# Tuning a minibinder against a bacterial putative pre-16S rRNA nuclease

The surface this binder covers combines strands, loops and parts of helices, with hydrophobic side chains lying among charged ones. It belongs to a putative pre-16S rRNA nuclease from bacteria, and the 77-residue minibinder meets it with two helices.

Target sequence: MPEVRKILGIDYGTANLGLALADLETRMAFTYTTLRNDNQLVEKISAIIVKENIEKIIIGTPMHENQAGTLAVEKFGGMLTEKTGVSVEYQNEMFTTQSAQRNLIEKGEKRVSKQDDAEAARIILQEWLDKTYSV

Starting binder sequence: DKYGKEFKVKLSYEFDPKTGNYIVRLEVTAKIKDPPKQLEYYLKALAQFDKGVKSMPKKMLKRLKKVISRVKKLIAQ

Predicted complex (target, then binder):
């Protein structure tokens, strides 16, 4: 059975990253896992790239992120491409979905669950798939 | 193999003209020990829809059907 090449979606956060996967045959994104943003992050994602046969990475960038946060995301993506050779693309998040989730958290709950991080990555990846292949 | 391979799926859906989406219910039973990596990926994907009612546009329902088809194909091998 030939392995299907997949696309990795990432919701990059300072403490944690949400990860989601999709393949081009089904073009449906699914949540994968959440990783801590620590000194082993690039190694762990590199292992996932090999394990899941990833051909492209989509990293979401918040629309209201400051310059330092944008640079951190771009530095991370550059390190991934340098280490693995896999193409990285950046996508502005659909801020209404994430803004609504952030607003609810700020009003009622002060912590974002790990499921929310991976779900954010799924939304990022699904929006990219819908824009790229289903128009 | 030494353990039975069981995959049962019930997919039902109805069009909702008020939203323009389909109301979808998916029920999955999968008893497959040590599945190959690609099969494991799609089984986990289906588990995210298990035992719930979800509203989705037609193209997402088509994609869900493709995932189900991929699982059936991989099991048949």

Every structure and every effect on binding described here is computed rather than measured. Each trial makes one or two swaps in the parent sequence, meaning the best binder so far.

## Trial 1: A45I and R70A

Q: In the binder's first helix, Ala45 rests against target Phe30; in its second, Arg70 forms a salt bridge with target Glu25. Do A45I and R70A together favour or disfavour binding?

A: They disfavour predicted binding, and the parent sequence stays. No reliable bound arrangement emerges. Branched isoleucine may fit poorly beside target Phe30, but the two effects cannot be separated.

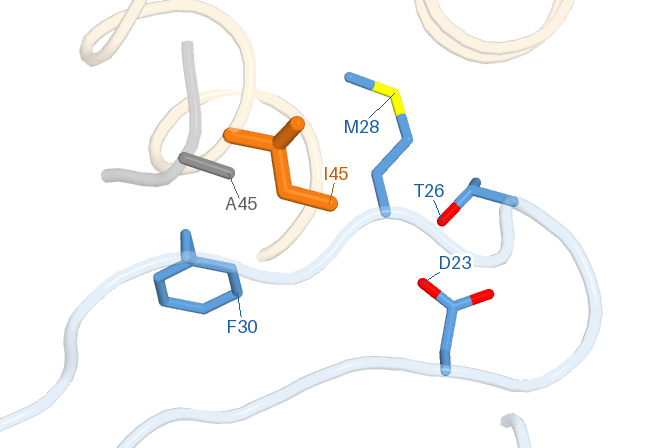
A45I, with the old side chain gray, the new one orange, and target Asp23, Thr26, Met28 and Phe30 blue. Throughout, dashed lines are the polar contacts of just the one model drawn; the text counts only contacts that most of the models share.

## Trial 2: Q38E

Q: Binder Gln38, in the first helix, touches target Val4. Does the Q38E variant bind more tightly than the parent sequence?

A: No, it is predicted to bind about as tightly and is not kept. Glutamate still touches target Val4, suggesting that a similar shape serves despite the added charge.

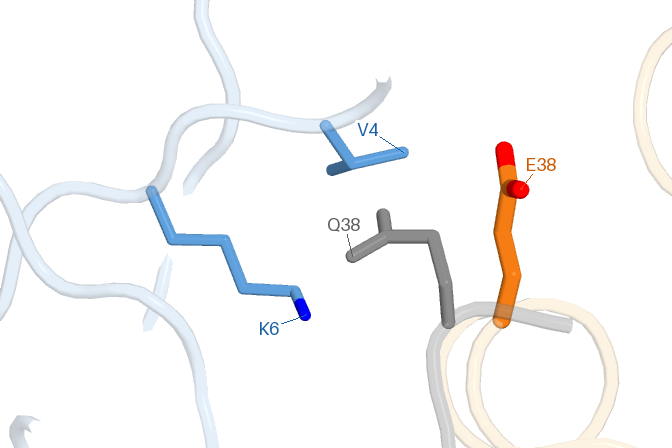
Q38E beside target Val4 and Lys6.

## Trial 3: Y42D

Q: Binder Tyr42, in the first helix, lies against target Asp23 and Thr26 and hydrogen-bonds to that aspartate. Is Y42D a good or bad idea for binding?

A: A bad idea: predicted binding drops sharply, and the swap is discarded. The variant cannot be placed with confidence. It probably suffers from losing the ring and bringing negative charge toward target Asp23.

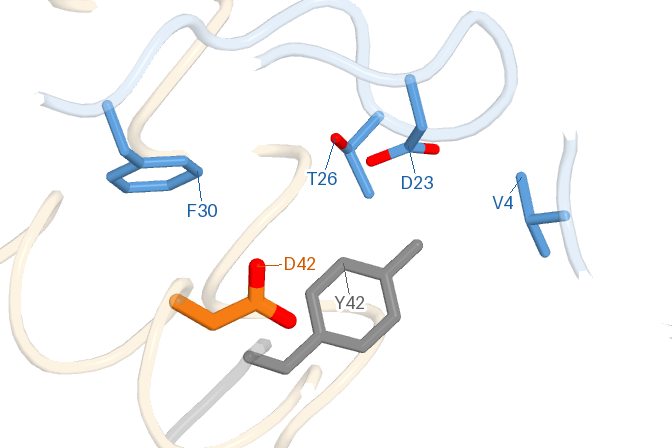
Y42D overlaid on the parent's pose, near target Val4, Asp23, Thr26 and Phe30.

## Trial 4: A45Q

Q: Binder Ala45 offers target Phe30 only a methyl group. True or false: A45Q would cost some binding.

A: False; predicted binding improves, and A45Q enters the parent sequence. Glutamine keeps the contact with target Phe30 and hydrogen-bonds to target Thr26 and the Met28 backbone. Reaching this loop seems to outweigh losses elsewhere, including the hydrogen bond from binder Tyr42 to target Asp23.

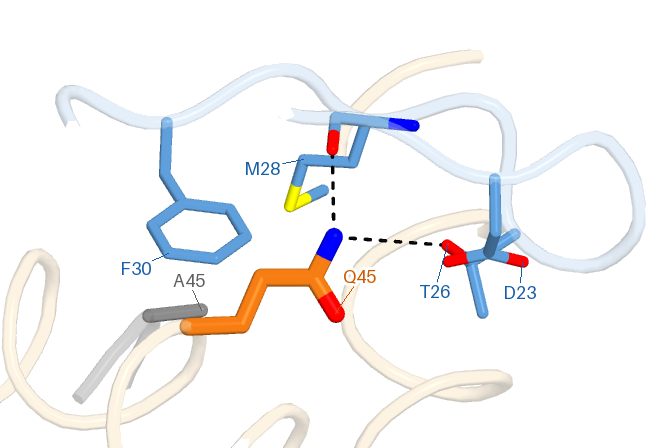
A45Q among target Asp23, Thr26, Met28 and Phe30.

## Trial 5: F49Y and K66R

Q: Binder Phe49, in the first helix, contacts target Met28, while binder Lys66, in the second, sits near the like charge of target Arg27. How do F49Y and K66R affect binding?

A: They strongly disfavour it in the prediction and are dropped. No dependable complex emerges. The new hydroxyl may be awkward beside methionine, or the larger arginine may crowd target Arg27; either swap could be responsible.

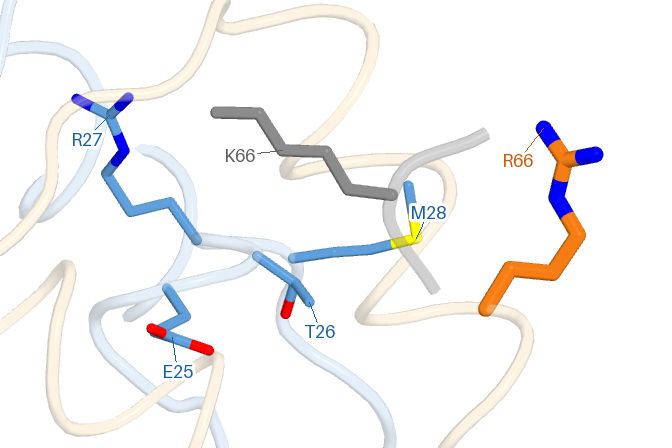
K66R overlaid on the parent's pose, beside target Glu25, Thr26, Arg27 and Met28.

## Trial 6: Q45V and K73A

Q: Binder Gln45 engages target Thr26, Met28 and Phe30, whereas binder Lys73, in the second helix, has no consistent partner. Do Q45V and K73A give tighter binding?

A: No, predicted binding is much weaker, and the parent sequence stands. The binder's placement is uncertain. Valine is the likelier cause, since its short, branched side chain cannot make glutamine's hydrogen bonds, though it is not tested alone.

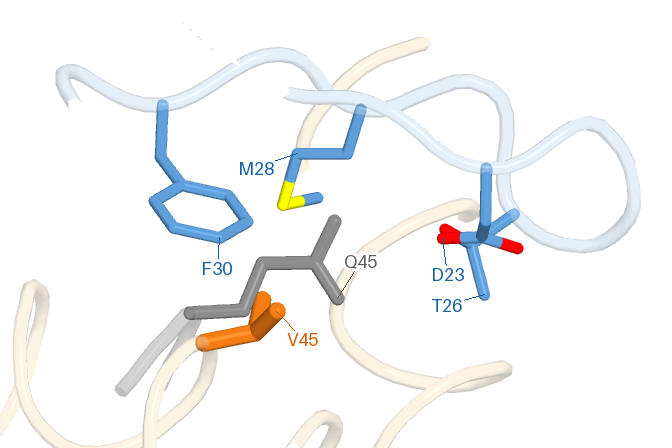
Q45V with target Asp23, Thr26, Met28 and Phe30.

## Trial 7: K37W

Q: Binder Lys37, in the first helix, only grazes target Lys51. So, K37W: good idea or bad?

A: Bad; computed binding falls steeply, and lysine stays. There is no trustworthy pose to inspect, and the faint original contact hardly explains the loss. A bulky indole may simply not fit this charged edge of the target.

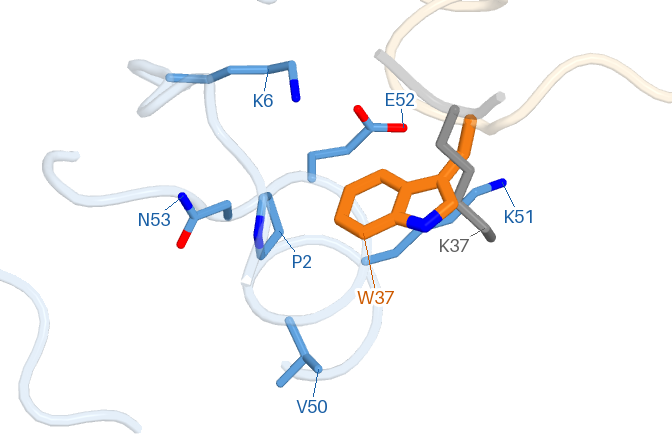
K37W near target Pro2, Lys6, Lys51 and Glu52.

## Trial 8: Y41R and L64A

Q: Binder Tyr41, in the first helix, nestles among target Lys6, Leu21, Asp23 and Phe30, hydrogen-bonding to the aspartate's side chain and backbone. Binder Leu64, in the second, brushes target Met28. True or false: Y41R with L64A would cost binding.

A: True, predicted binding weakens, and neither is kept. Arginine touches target Phe30 and pairs with Glu52, but approaches the positive Lys6 and gives up Leu21 and Asp23. Alanine still brushes target Met28, so the missing tyrosine is the more plausible cause.

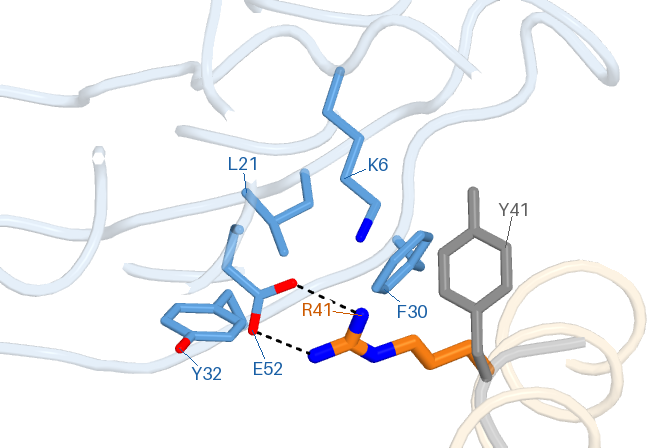
Y41R, with the old binder overlaid on the new pose, among target Lys6, Leu21, Phe30, Tyr32 and Glu52.

## Trial 9: K54Y

Q: Binder Lys54 lies outside both interface helices and makes no lasting target contact. Does K54Y favour or disfavour binding?

A: It is predicted to do neither, so the parent sequence is unchanged. Tyrosine finds no steady partner either, which probably explains the indifference.

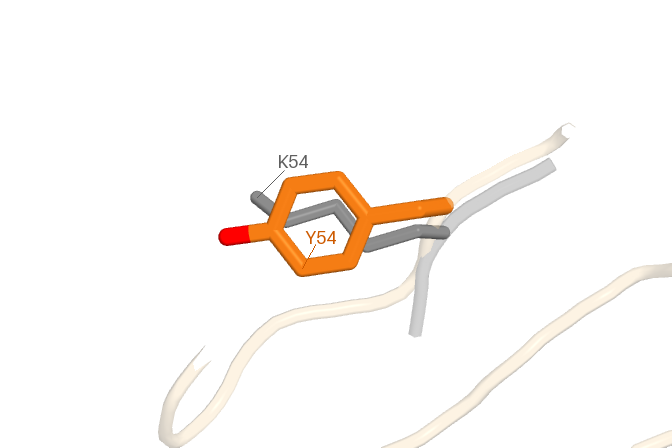
K54Y, with no target residue close enough to draw.

## Trial 10: Q48D

Q: Binder Gln48, in the first helix, leans on target Phe30 and hydrogen-bonds to the side chain and backbone of target Thr31. Does the Q48D variant bind more tightly?

A: No, far less tightly in the prediction, and it is set aside. No convincing pose is found. Aspartate is shorter, charged and lacks the amide's hydrogen-bond donor, so it probably cannot reproduce those contacts.

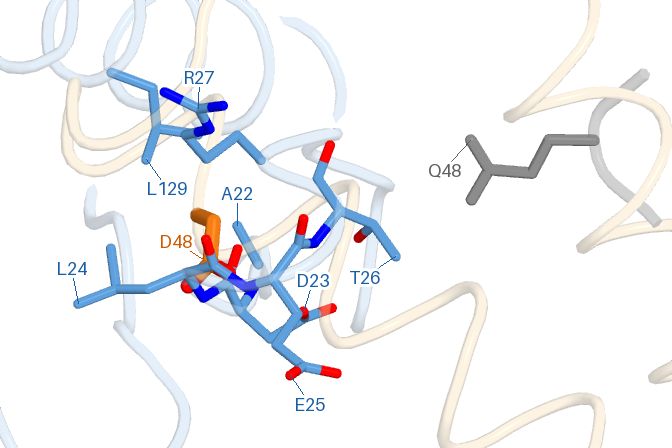
Q48D overlaid on the parent's pose, with target Ala22 through Arg27 and Leu129.

## Trial 11: Y41G and L74V

Q: Binder Tyr41 spans target Lys6, Leu21, Asp23 and Phe30, and binder Leu74, late in the second helix, touches target Met1. Is Y41G with L74V a good or bad idea?

A: A bad one; modelled binding drops greatly, and both are discarded. The bound position is unresolved. Glycine removes the whole side chain and may loosen the helix, although the shorter valine could also contribute.

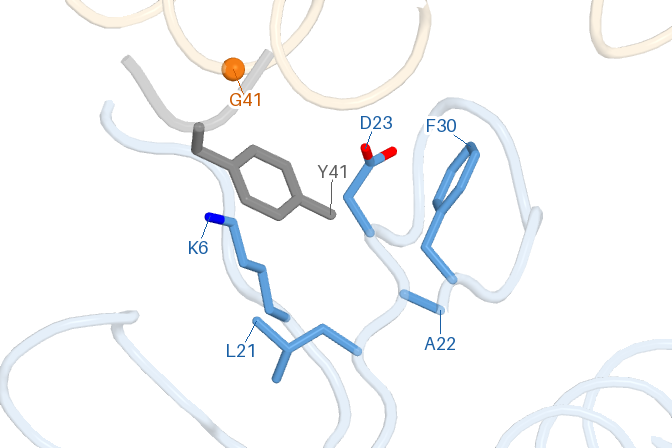
Y41G facing target Lys6, Leu21, Ala22, Asp23 and Phe30.

## Trial 12: K44I and Q48M

Q: Binder Lys44 and Gln48, a helical turn apart, both touch target Phe30, and the glutamine also hydrogen-bonds to target Thr31. True or false: K44I with Q48M would cost binding.

A: True, some predicted binding is lost, and the parent sequence remains. The new contacts cannot be read reliably. Both swaps remove polar tips, hinting that hydrophobicity alone is insufficient around target Phe30.

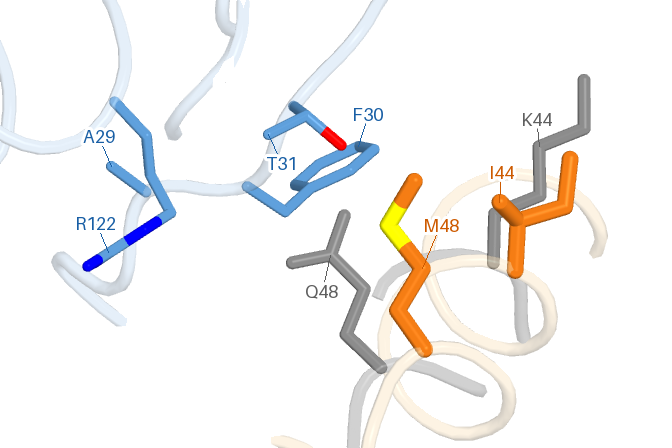
Q48M and K44I overlaid on the parent's pose, with target Ala29, Phe30, Thr31 and Arg122.

## Trial 13: K37H and K44T

Q: Binder Lys37 skims target Lys51, and binder Lys44 rests on target Phe30. Do K37H and K44T favour or disfavour binding?

A: Neither, by the prediction, and they are not carried forward. Histidine hydrogen-bonds to target Glu52 and the Lys51 backbone, while threonine retains the contact with target Phe30. The added bonds bring no clear benefit, perhaps because they replace bonds to water or because the swaps offset each other.

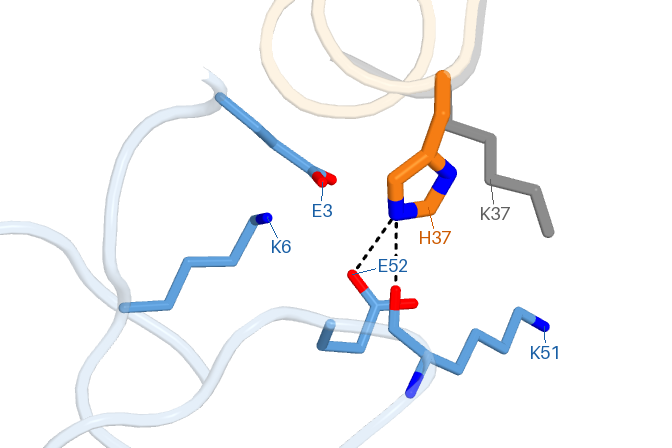
K37H near target Glu3, Lys6, Lys51 and Glu52.

## Trial 14: K73E

Q: Binder Lys73 has no regular contact with the target. Does reversing its charge with K73E tighten binding?

A: No, expected binding is about the same, and lysine stays. Glutamate also lacks a steady partner, so charge here seems unimportant. Hydrogen bonds appear elsewhere, including from binder Tyr42 to target Glu25, without evident benefit.

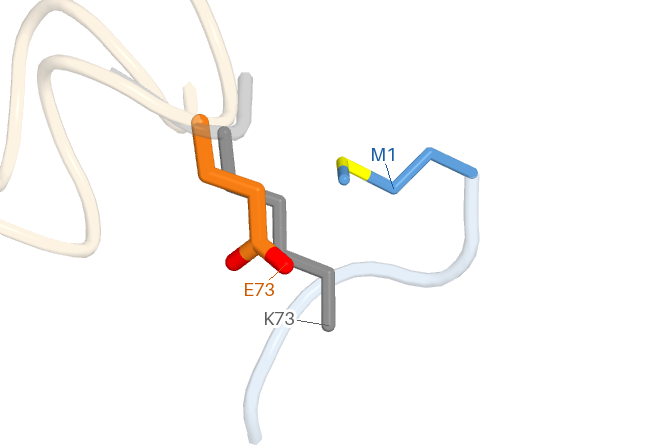
K73E with target Met1.

## Trial 15: K44R

Q: Binder Lys44 lies against target Phe30. What about K44R: good idea or bad?

A: Good idea; predicted affinity rises, and K44R joins A45Q in the parent sequence. Arginine stays against target Phe30 and forms a salt bridge with target Glu52, which apparently outweighs its nearness to the positive target Lys6. Binder Arg41 makes similar contacts in trial 8, but here they come with the tyrosine still in place.

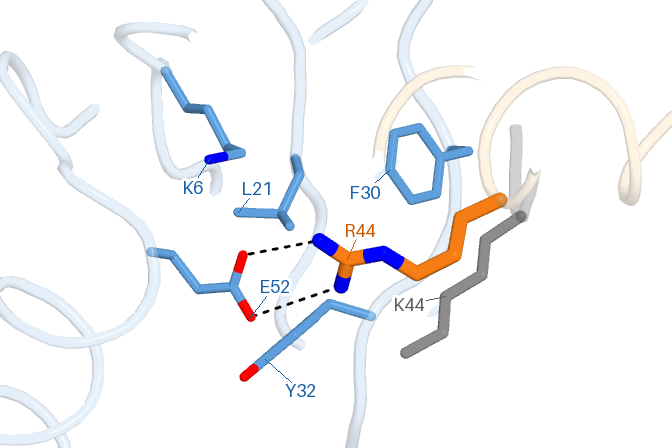
K44R among target Lys6, Leu21, Phe30, Tyr32 and Glu52.

## Trial 16: K59I and R70L

Q: In the binder's second helix, Lys59 just reaches target Ser134 and Val135. Binder Arg70 lies along target Glu25 and Thr26, forming a salt bridge with the glutamate. True or false: K59I with R70L would cost binding.

A: False; the pair gains predicted binding and enters the parent sequence. Isoleucine has no stable target contact, and leucine only brushes target Glu25 and Thr26, so local contacts do not explain the gain. Binder Gln38 and Tyr41 add hydrogen bonds to the target backbone at Val4 and Ala22, respectively. The binder may seat better, but neither swap can be credited alone.

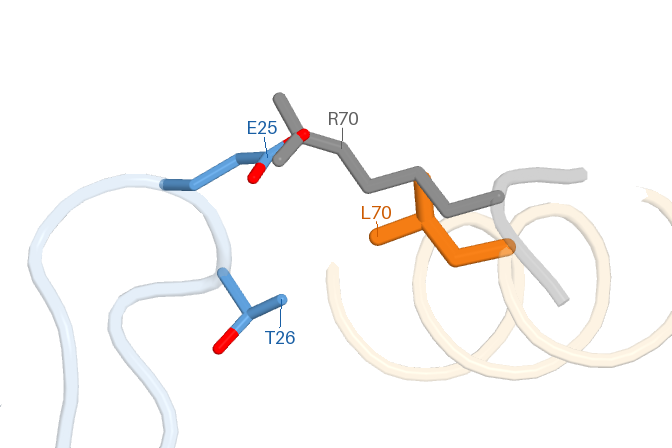
R70L beside target Glu25 and Thr26.

## Trial 17: Q38R

Q: Binder Gln38 now touches target Val4 and hydrogen-bonds to its backbone. Does Q38R favour or disfavour binding?

A: It does neither in the model, so glutamine stays. Arginine contacts target Met1 and Val4 and forms a salt bridge with target Glu25, but the backbone bonds to target Val4 and Ala22 disappear. Gains and losses plausibly cancel.

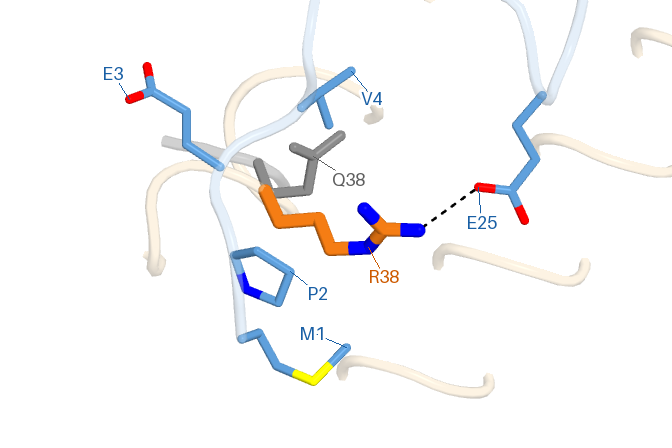
Q38R near target Met1, Val4 and Glu25.

## What the target asks of a binder

The best design carries K44R, A45Q, K59I and R70L. It is predicted to bind far better than the start, with a confidently modelled interface.

Final binder sequence: DKYGKEFKVKLSYEFDPKTGNYIVRLEVTAKIKDPPKQLEYYLRQLAQFDKGVKSMPKIMLKRLKKVISLVKKLIAQ

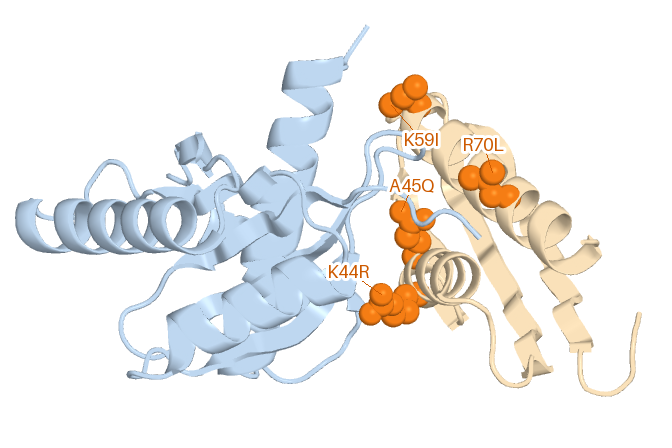
The whole final complex, with the target pale blue, the binder pale orange, and side chains that differ from the start as orange spheres.

The predictions favour a first helix that surrounds target Phe30 with side chains able both to pack and to make polar bonds. Binder Tyr41 covers target Val4, Lys6 and Leu21 while bonding to Asp23. Binder Arg44 reaches target Glu52, binder Gln45 bonds to target Asp23, Thr26 and the Met28 backbone, and binder Gln48 bonds to the target backbone at Ala29.

Around this centre, the favoured design covers target Thr26 and Met28 with its aromatic or hydrophobic Tyr42, Phe49, Met60 and Val67. Binder Arg63 pairs with target Asp130, although no trial tests binder positions 60, 63 or 67. Binder positions 38, 54 and 73 tolerate the single swaps tried, and the salt bridge from position 70 is dispensable, at least when R70L accompanies K59I.

The predictions argue against aspartate at binder positions 42 and 48 and tryptophan at 37. Paired swaps also caution, less directly, against removing binder Tyr41, putting valine or isoleucine at 45, making both 44 and 48 nonpolar, or combining F49Y with K66R. A new polar contact appears most useful when it extends from a side chain that keeps its hold on target Phe30.